A winged-helix target from Archaea and a nanobody fitted to its helical face

The nanobody in this chapter covers a mostly helical face of its target, a winged helix-turn-helix domain-containing protein, ArnR1-like, from Archaea. Domains of this fold commonly bind DNA. The covered surface has two characters. Its centre is greasy, formed by nonpolar side chains on neighbouring helices with an acidic residue among them, while one edge, made of loop and strand, is positively charged. No complex was measured: the structures are predictions, and each verdict on binding was derived from how the interface in those predictions scored. Residues are numbered sequentially along each chain as shown.

Target sequence: MIKITKTQRLILYSLGQFYKSLNQPLSEKHLKLRTSKIAFIELLLSSRIMGKQERALYKNLETLEDKKLIEYHNRKIKLTEKGVKIIDKINKEVKQFNNVKEYFKEVKKPKRKLQTTIS

Starting nanobody sequence: EVQLVESGGGLVQAGDSLRLSCTASGRISDNVLFAWFRQAPGKEREFVSVITWRHRLTDYADSVRGRFSISADSAKNTVYLQMNSLKPEDTAVYYCAVAPVIDADYVEDVSKYAHWGQGTQVTVSS

Structure prediction before any mutation:
Amino acid sequence: MIKITKTQRLILYSLGQFYKSLNQPLSEKHLKLRTSKIAFIELLLSSRIMGKQERALYKNLETLEDKKLIEYHNRKIKLTEKGVKIIDKINKEVKQFNNVKEYFKEVKKPKRKLQTTIS
Amino acid sequence: EVQLVESGGGLVQAGDSLRLSCTASGRISDNVLFAWFRQAPGKEREFVSVITWRHRLTDYADSVRGRFSISADSAKNTVYLQMNSLKPEDTAVYYCAVAPVIDADYVEDVSKYAHWGQGTQVTVSS
Repeated sequence: MIKITKTQRLILYSLGQFYKSLNQPLSEKHLKLRTSKIAFIELLLSSRIMGKQERALYKNLETLEDKKLIEYHNRKIKLTEKGVKIIDKINKEVKQFNNVKEYFKEVKKPKRKLQTTIS
Repeated sequence: EVQLVESGGGLVQAGDSLRLSCTASGRISDNVLFAWFRQAPGKEREFVSVITWRHRLTDYADSVRGRFSISADSAKNTVYLQMNSLKPEDTAVYYCAVAPVIDADYVEDVSKYAHWGQGTQVTVSS
């Protein structure tokens, strides 16, 4: 069982989203997909999604590498098969939260009969 | 639209130093990176160096690491390339390019940059 912190999960999820935004589908074969480390780090810092955790960014990246969830080659960062599997689990969790969000948007649609009887 | 103008090229002797400038005009967001590329006669453009505008993260091609230094001055909208210990192999037209960070997943890839300067010639003689 690979144990990672909430911050490390956020970094991994962000890397998966970065790959996805480049129109490259995330898959178990992503071991061949690389991106420049500098571009990814700049995006993380610019997003401010790390909040006060930005000071620990390099330490968290170090831990992710030590746990074989990411690798570095030639100034590029790459997801390993283990890293992809964790991201897939995170994506399923995000999908569940998004389903909750979408359900409550549907409840507010005017075509639904939410009637109360005055008695 | 962004426009880039390089300057500072010239003819120098091996071992000399030279500083290139790349001045951006027009409206740019600070979510960009700037890169230097170079092209020797008969060769393809090759990556030299990159700097991110907001956080000043830098990287270099192995052939120039330790000799070249990239920097930026946001007050002047200018990126610099300080080139030390120049060699005849550094002879090339040097180009400045800019891209949004989100679009530049491979900072060494010429195709990731839509905005380029006209280039400045650097010639290093023996």

In the starting model, CDR2 and CDR3 of the binder did most of the work. From CDR2, Thr52, His55 and Leu57 met the target's Ile38, Ile41, Glu42, Leu45 and Ser46, and Asp59 paired with the target's Arg75. From CDR3, Val101 and Ile102 packed on nonpolar residues including Phe18 and Leu43, Asp105 and Val107 made backbone hydrogen bonds to the loop at Thr35 and Ser36, and Glu108 faced Arg75 and Lys76. This design was the first template.

The first candidate carried tyrosine in place of Thr52 and asparagine in place of Tyr106. It scored far below the template, which was kept. Thr52 of CDR2 had packed on Ile38 and Glu42 and hydrogen-bonded to Glu42; Tyr106 of CDR3 had packed on Arg34, Thr35 and Lys76 and hydrogen-bonded to the backbone of Arg34. The new model placed neither replacement reliably. Tyrosine is much bulkier than threonine, and that may have been hard to accommodate.

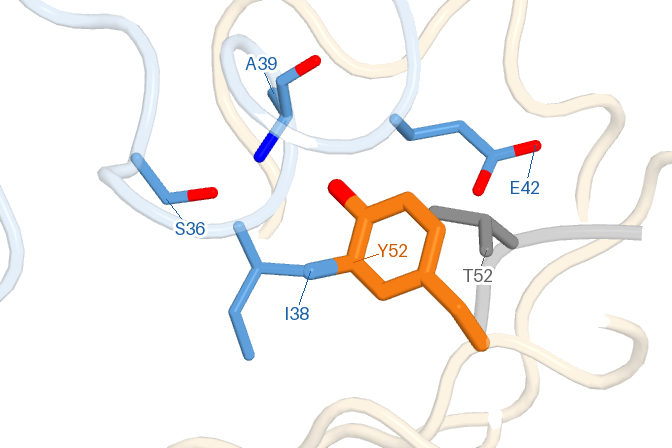
Tyrosine (orange) in place of the binder's Thr52 (gray), with the target's Ser36, Ile38, Ala39 and Glu42 in blue. These views use one predicted model apiece and draw its polar contacts as dashes; the discussion ignores those that don't recur across predictions.

Alanine then replaced both Ile102 and Asp105 in CDR3. The candidate scored about level with the template, which was retained. Ile102 had packed on Phe18 and Leu43, whereas Ala102 only grazed them. Ala105 still packed on Leu22 and kept the hydrogen bonds to Thr35 and Ser36, presumably because the binder's backbone makes them, not the side chain. Some neighbouring contacts disappeared, including the hydrogen bond from Glu108 to Ser36.

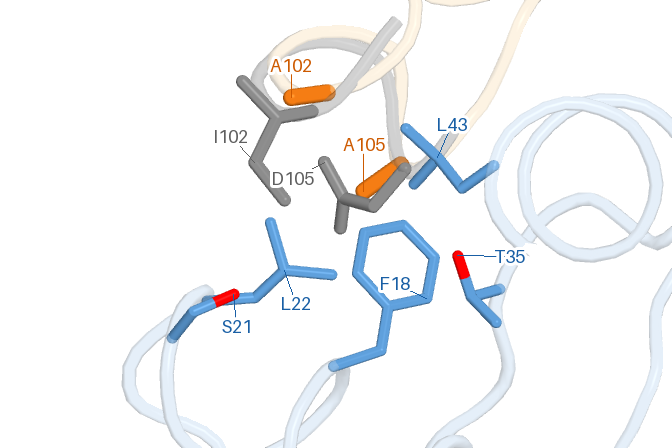
Alanine in place of Asp105 and Ile102, beside the target's Phe18, Ser21, Leu22, Thr35 and Leu43.

Another candidate combined glutamate in place of Leu57, valine in place of Ile102 and histidine in place of Val107. Its predicted affinity was far lower, and the template stood. Leu57, in CDR2, had packed on Ile38, Ile41 and Glu42; Val107 had packed on Ser36 and Ile38. No trustworthy arrangement came out of the prediction, so the new contacts cannot be read. Glutamate would bring a negative charge towards the target's own Glu42, a plausible part of the trouble.

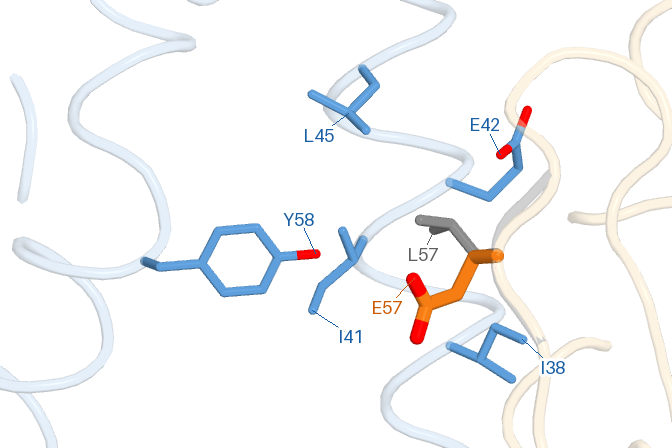
Glutamate in place of Leu57, laid onto the template's pose, with the target's Ile38, Ile41, Glu42, Leu45 and Tyr58.

With proline in place of Leu57 and valine in place of Ile102, the candidate scored below the template, which did not change. Pro57 kept the packing on Ile38, Ile41 and Glu42, but Val102 held no steady contact. Elsewhere in CDR2, Arg54 lost its hydrogen bond to Ser46, His55 lost its bond to Glu42, and Asp59 exchanged its salt bridge with Arg75 for one with the target's Lys37. The lost polar contacts probably contributed, though the two changes cannot be separated.

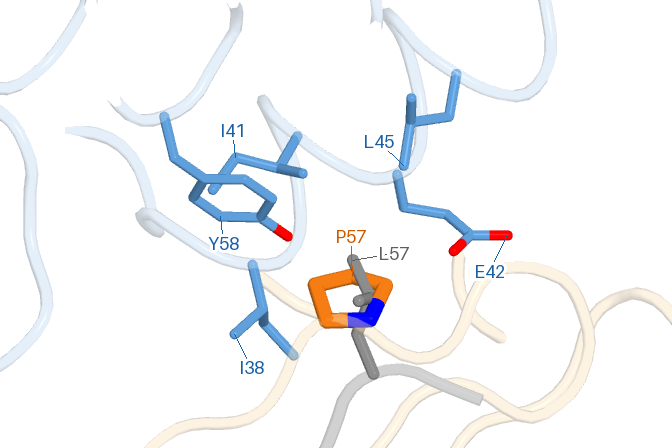
Proline in place of Leu57, shown with the target's Ile38, Ile41, Glu42, Leu45 and Tyr58.

Three changes came next: isoleucine in place of Val50, glycine in place of Asp105 and methionine in place of Glu108. Scores were about the same as the template's, and the template remained. Ile50 packed on Ile38, which Val50 had scarcely reached. Gly105 gave up the packing on Leu22 but kept the backbone bonds to Thr35 and Ser36. Met108 packed on Arg75, without the salt bridges Glu108 had made to Arg75 and Lys76. Gains and losses may have offset one another.

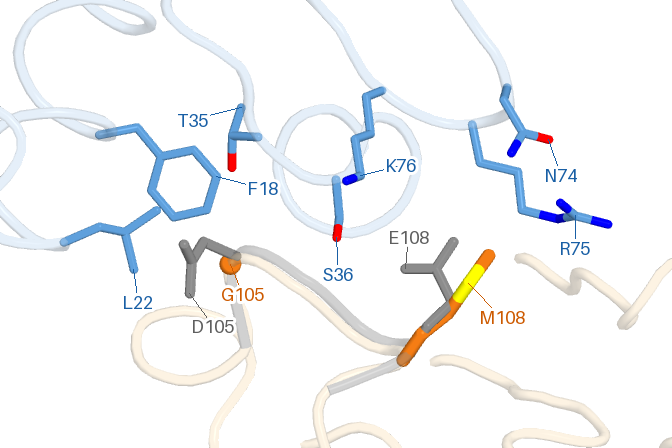
Glycine in place of Asp105 and methionine in place of Glu108, near the target's Phe18, Leu22, Thr35, Ser36, Asn74, Arg75 and Lys76.

Valine in place of Thr52, tryptophan in place of Tyr106 and glycine in place of Glu108 made up the following candidate. It fell far below the template, which was left unaltered. The model gave no dependable position for any of the three. Valine's nonpolar side chain cannot keep Thr52's hydrogen bond to Glu42, which may have counted against it, but the shares of the other changes are unknown.

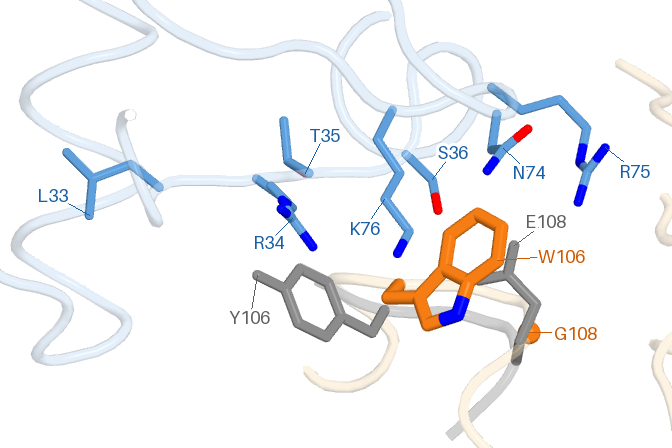
Tryptophan in place of Tyr106 and glycine in place of Glu108, with the target's Leu33, Arg34, Thr35, Ser36, Asn74, Arg75 and Lys76.

Phenylalanine was placed at both position 52 and position 106, replacing Thr52 and Tyr106. Predicted affinity was lower, and the template was not replaced. Here the contacts were legible. Phe52 packed on Ile38, Ala39 and Glu42, and Phe106 kept the packing on Arg34, Thr35 and Lys76. What vanished were the hydrogen bonds to Glu42 and to the backbone of Arg34. Phenylalanine has no hydroxyl group, so packing alone apparently did not compensate.

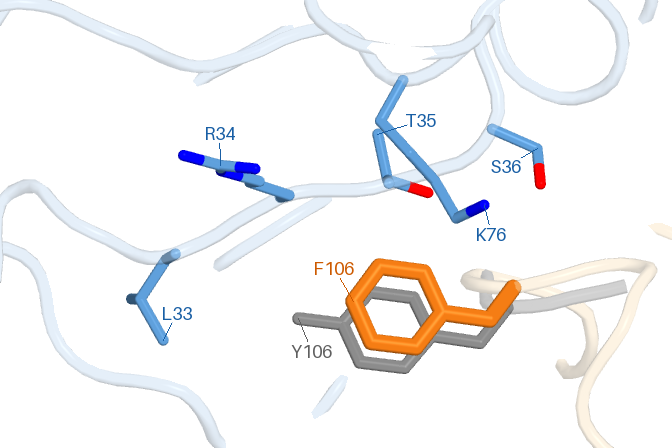
Phenylalanine in place of Tyr106, alongside the target's Leu33, Arg34, Thr35, Ser36 and Lys76.

The next candidate had tyrosine in place of His55, tyrosine in place of Asp59 and glycine in place of Ala104. It scored far below the template, which carried on. His55 had hydrogen-bonded to Glu42 and packed on Glu42, Leu45 and Ser46; Asp59 had held Arg75 through a salt bridge; Ala104 had only brushed Ala39. The replacements could not be located with confidence. Neutral tyrosine cannot restore the charge pairing with Arg75, one likely cost among the three changes.

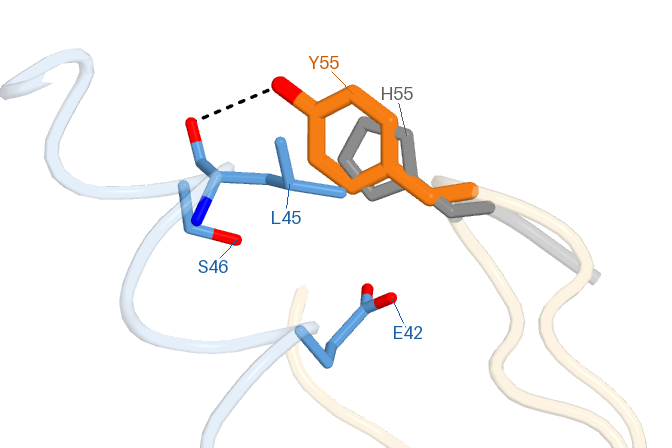
Tyrosine in place of His55, close to the target's Glu42, Leu45 and Ser46.

Tyrosine in place of Thr52 returned in a candidate that also had asparagine in place of Leu57 and glutamine in place of Glu108. Predicted affinity was far lower, and the template persisted. Again the model did not settle on a credible pose. Asparagine is polar, a doubtful substitute for a leucine that had packed on Ile38 and Ile41, but this combination does not isolate its effect.

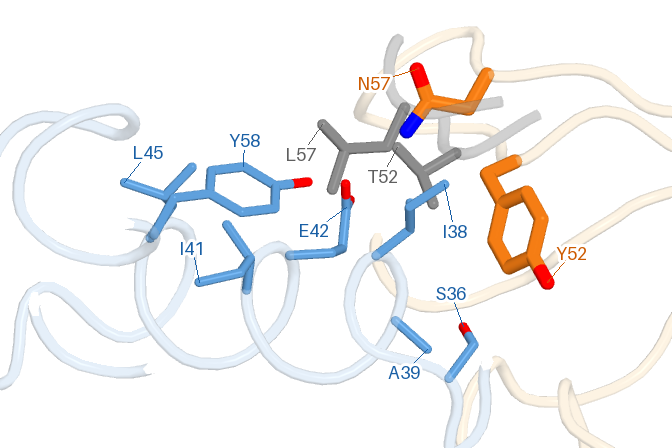
Asparagine in place of Leu57 and tyrosine in place of Thr52, with the target's Ser36, Ile38, Ala39, Ile41, Glu42, Leu45 and Tyr58.

A further candidate took leucine in place of Thr52, aspartate in place of Arg54 and glutamine in place of Val107. It scored far below the template, so nothing was carried forward. Arg54 had hydrogen-bonded to Ser46, and Val107 had packed on Ser36 and Ile38 while its backbone bonded to Ser36. None of the new side chains was placed reliably. Glutamine is longer and more polar than valine, which may suit the side of Ile38 poorly.

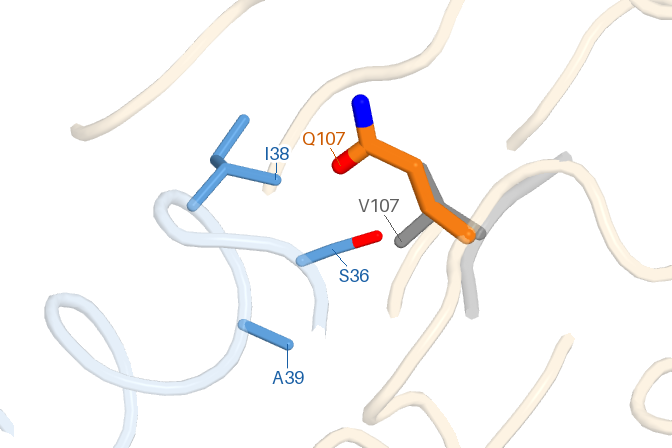
Glutamine in place of Val107, laid onto the template's pose, with the target's Ser36, Ile38 and Ala39.

Tryptophan in place of Leu57 was paired with leucine in place of Asp105. The pair scored far below the template, which was kept again. Leu57 had rested on Ile38, Ile41 and Glu42, and Asp105 on Leu22. The predicted pose was too uncertain to show what followed. Tryptophan's greater bulk at position 57 is a possible cause, but the contacts cannot confirm it.

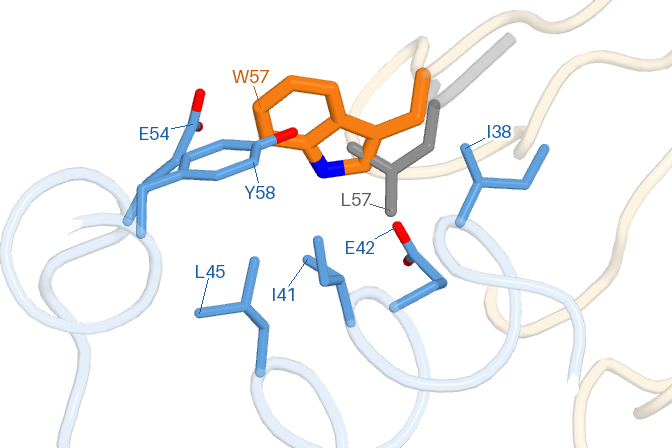
Tryptophan in place of Leu57, near the target's Ile38, Ile41, Glu42, Leu45, Glu54 and Tyr58.

Methionine in place of Asp105 was combined with aspartate in place of Tyr106. This candidate scored above the template and became the new one. Met105 packed on Phe18, Thr35, Ala39, Phe40 and Leu43, and retained a backbone hydrogen bond with Ser36. Asp106 gave up Tyr106's bond to the backbone of Arg34 but formed a salt bridge with Lys76. A nonpolar side chain on the greasy patch and a negative one facing a lysine are both sensible matches, though their shares were not separated.

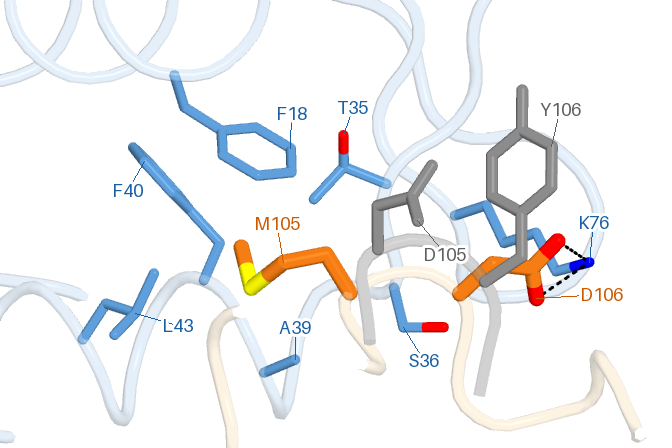
Methionine in place of Asp105 and aspartate in place of Tyr106, with the target's Phe18, Thr35, Ser36, Ala39, Phe40, Leu43 and Lys76.

On that template, arginine replaced Pro100 and leucine replaced Ala104. Predicted affinity was higher, and both changes were carried forward. Neither made a firm contact: Arg100 had none that was steady, and Leu104 merely skimmed Phe18 and Ala39. Around them, Met105 shifted its packing towards Tyr19 and Leu22 and away from Phe18, Ala39 and Phe40, while Ile102 packed on Leu43 again. The contacts do not clearly explain the gain.

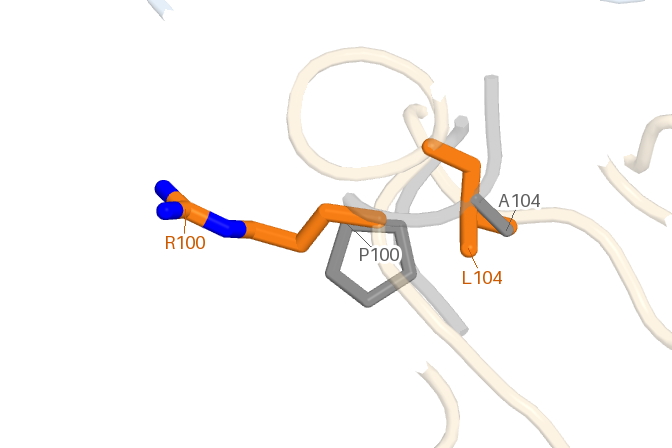
Leucine in place of Ala104 and arginine in place of Pro100, with no target residue close enough to be drawn.

The next candidate put alanine in place of Leu104, serine in place of Met105 and tyrosine in place of Asp106. It scored below the template, which was unchanged. Ser105 packed on Phe18 and Leu22 and made backbone bonds to Thr35 and Ser36, but no longer reached Tyr19 or Leu33. Tyr106 regained the bond to the backbone of Arg34 and lost the salt bridge with Lys76. Serine's small, polar side chain offers less to a nonpolar surface, a likely contributor.

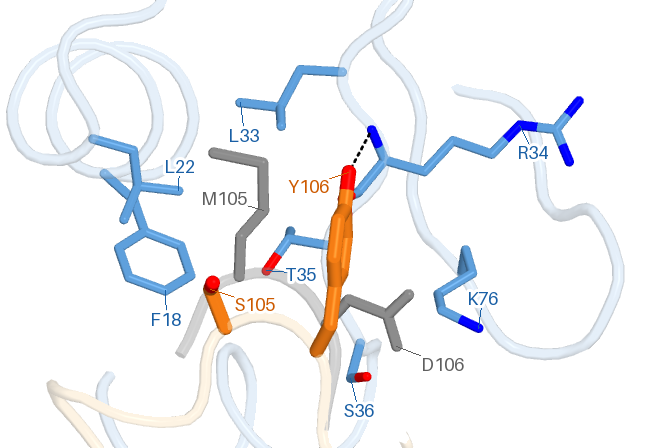
Serine in place of Met105 and tyrosine in place of Asp106, by the target's Phe18, Leu22, Leu33, Arg34, Thr35, Ser36 and Lys76.

Arginine in place of Leu57 and tyrosine in place of Met105 were tried together. Predicted affinity was lower, and the template was retained. Arg57 formed a salt bridge with the target's Glu54 and a hydrogen bond to its Tyr58, yet of Leu57's nonpolar partners it kept only Ile38. Tyr105 packed on Leu22, Gln24 and Thr35, but not on Tyr19 or Leu33. The new polar contacts seemingly did not repay the lost nonpolar packing.

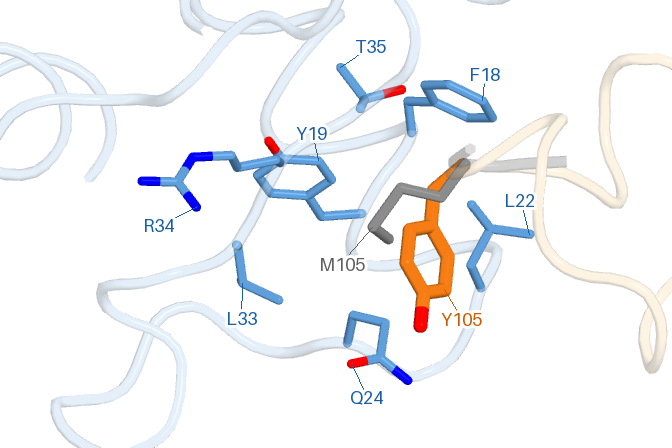
Tyrosine in place of Met105, with the target's Phe18, Tyr19, Leu22, Gln24, Leu33, Arg34 and Thr35.

Tryptophan in place of Asp59 came with tyrosine in place of Ile102. The candidate scored below the template, which held its place. Trp59 still packed on Arg75 but lost the salt bridge, as an uncharged side chain must. Tyr102 kept Leu43 and let go of Phe18. Glu108 also lost its salt bridge with Lys76, while Asn31, in CDR1, gained a hydrogen bond to Ser46. Weaker charge pairing at the basic edge is the simplest reading.

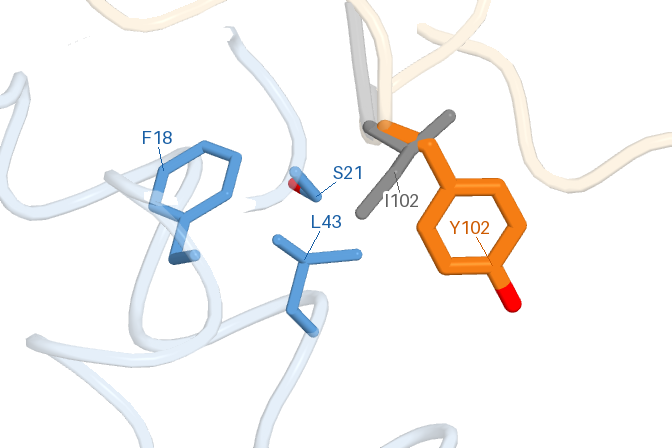
Tyrosine in place of Ile102, shown with the target's Phe18, Ser21 and Leu43.

Arginine in place of Leu57 reappeared with isoleucine in place of Leu104 and alanine in place of Asp106. Predicted affinity was lower, and the template stayed. Arg57 again bonded to Glu54 and Tyr58 of the target, without the packing on Ile41. Ile104 made only glancing contact, much as Leu104 had. Ala106 could not hold Lys76 by charge, and Glu108 lost its salt bridge with Arg75, so reduced charge pairing probably mattered.

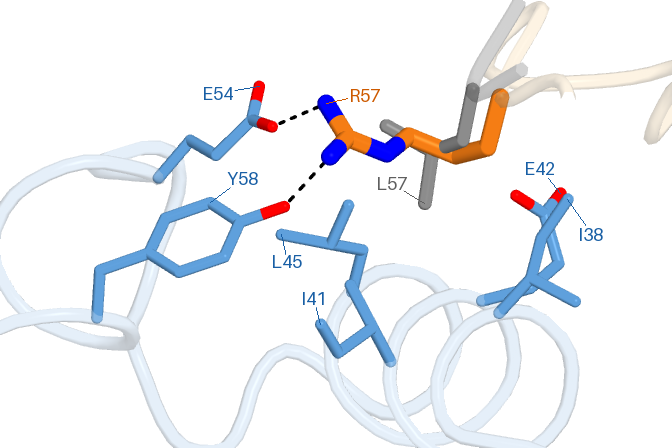
Arginine in place of Leu57, facing the target's Ile38, Ile41, Glu42, Leu45, Glu54 and Tyr58.

Leucine in place of Arg54, glutamate in place of Asp59 and arginine in place of Ile102 formed another candidate. It scored above the template and took its place. Leu54 just touched Glu42 and Ser46, Glu59 packed on Arg75 without a listed salt bridge, and Arg102 only grazed Phe18, Leu22 and Leu43. Asn31 now packed on Glu42 and hydrogen-bonded to Ser46. That may have helped, but the bond to Ser46 had also appeared in a lower-scoring candidate, so the gain is only partly explained.

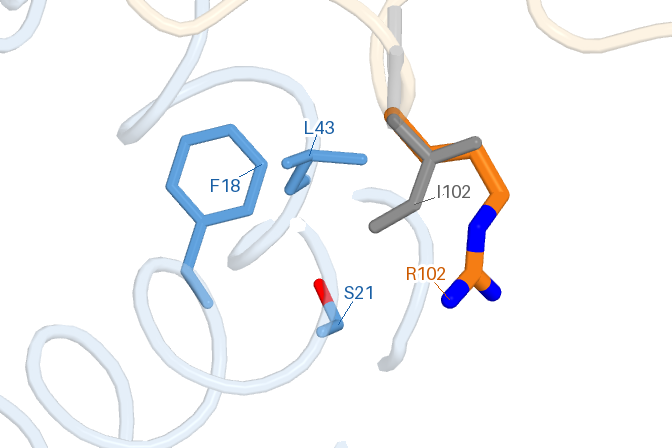
Arginine in place of Ile102, with the target's Phe18, Ser21 and Leu43.

That last template was the overall best, and it scored far above the starting design. It differs from the start by leucine at 54, glutamate at 59, arginine at 100 and 102, leucine at 104, methionine at 105 and aspartate at 106. Its predicted interface is confident, though whether it binds remains unknown.

Final nanobody sequence: EVQLVESGGGLVQAGDSLRLSCTASGRISDNVLFAWFRQAPGKEREFVSVITWLHRLTEYADSVRGRFSISADSAKNTVYLQMNSLKPEDTAVYYCAVARVRDLMDVEDVSKYAHWGQGTQVTVSS

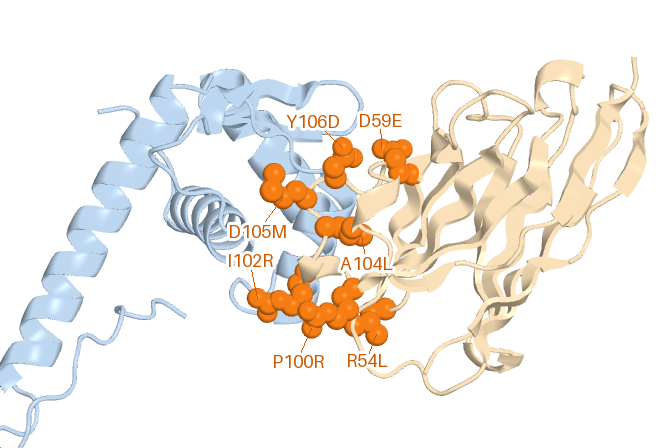
The whole final complex, with the target in pale blue, the binder in pale orange and the side chains that differ from the start as orange spheres.

Taken together, the predictions favor a binder that matches each part of this surface in kind. Against Ile38, Ile41 and Glu42, they favor leucine at position 57 and threonine at 52. Every replacement tried at either position, whether charged, polar, aromatic or merely different in shape, sat in a lower-scoring candidate, though always beside other changes. Valine at 107 and histidine at 55 also look worth keeping, on thinner evidence.

At position 105, the predictions favor methionine, which reaches the nonpolar residues around Phe18, Tyr19, Leu22 and Leu33. Alanine and glycine roughly equalled the original aspartate, serine and tyrosine accompanied lower scores than methionine, and leucine appeared only in a failed pairing. The backbone bond to Ser36 survived wherever the pose could be read, so the side chain here can be chosen for packing.

The basic edge at Arg75 and Lys76 calls for acids: aspartate at 106, glutamate or aspartate at 59, and probably glutamate at 108, although methionine there was tolerated in one combination. Uncharged residues at 59, and at 106 once aspartate was in place, went with lower predicted affinity. Position 102 is less clear, since alanine was neutral and arginine was part of a gain, both with little contact. The benefits seen with arginine at 100 and leucine at 54 and 104 are likewise unexplained by contacts and were never isolated. What the predictions advise against is polar or oversized side chains on the greasy centre, and giving up negative charge at the basic edge.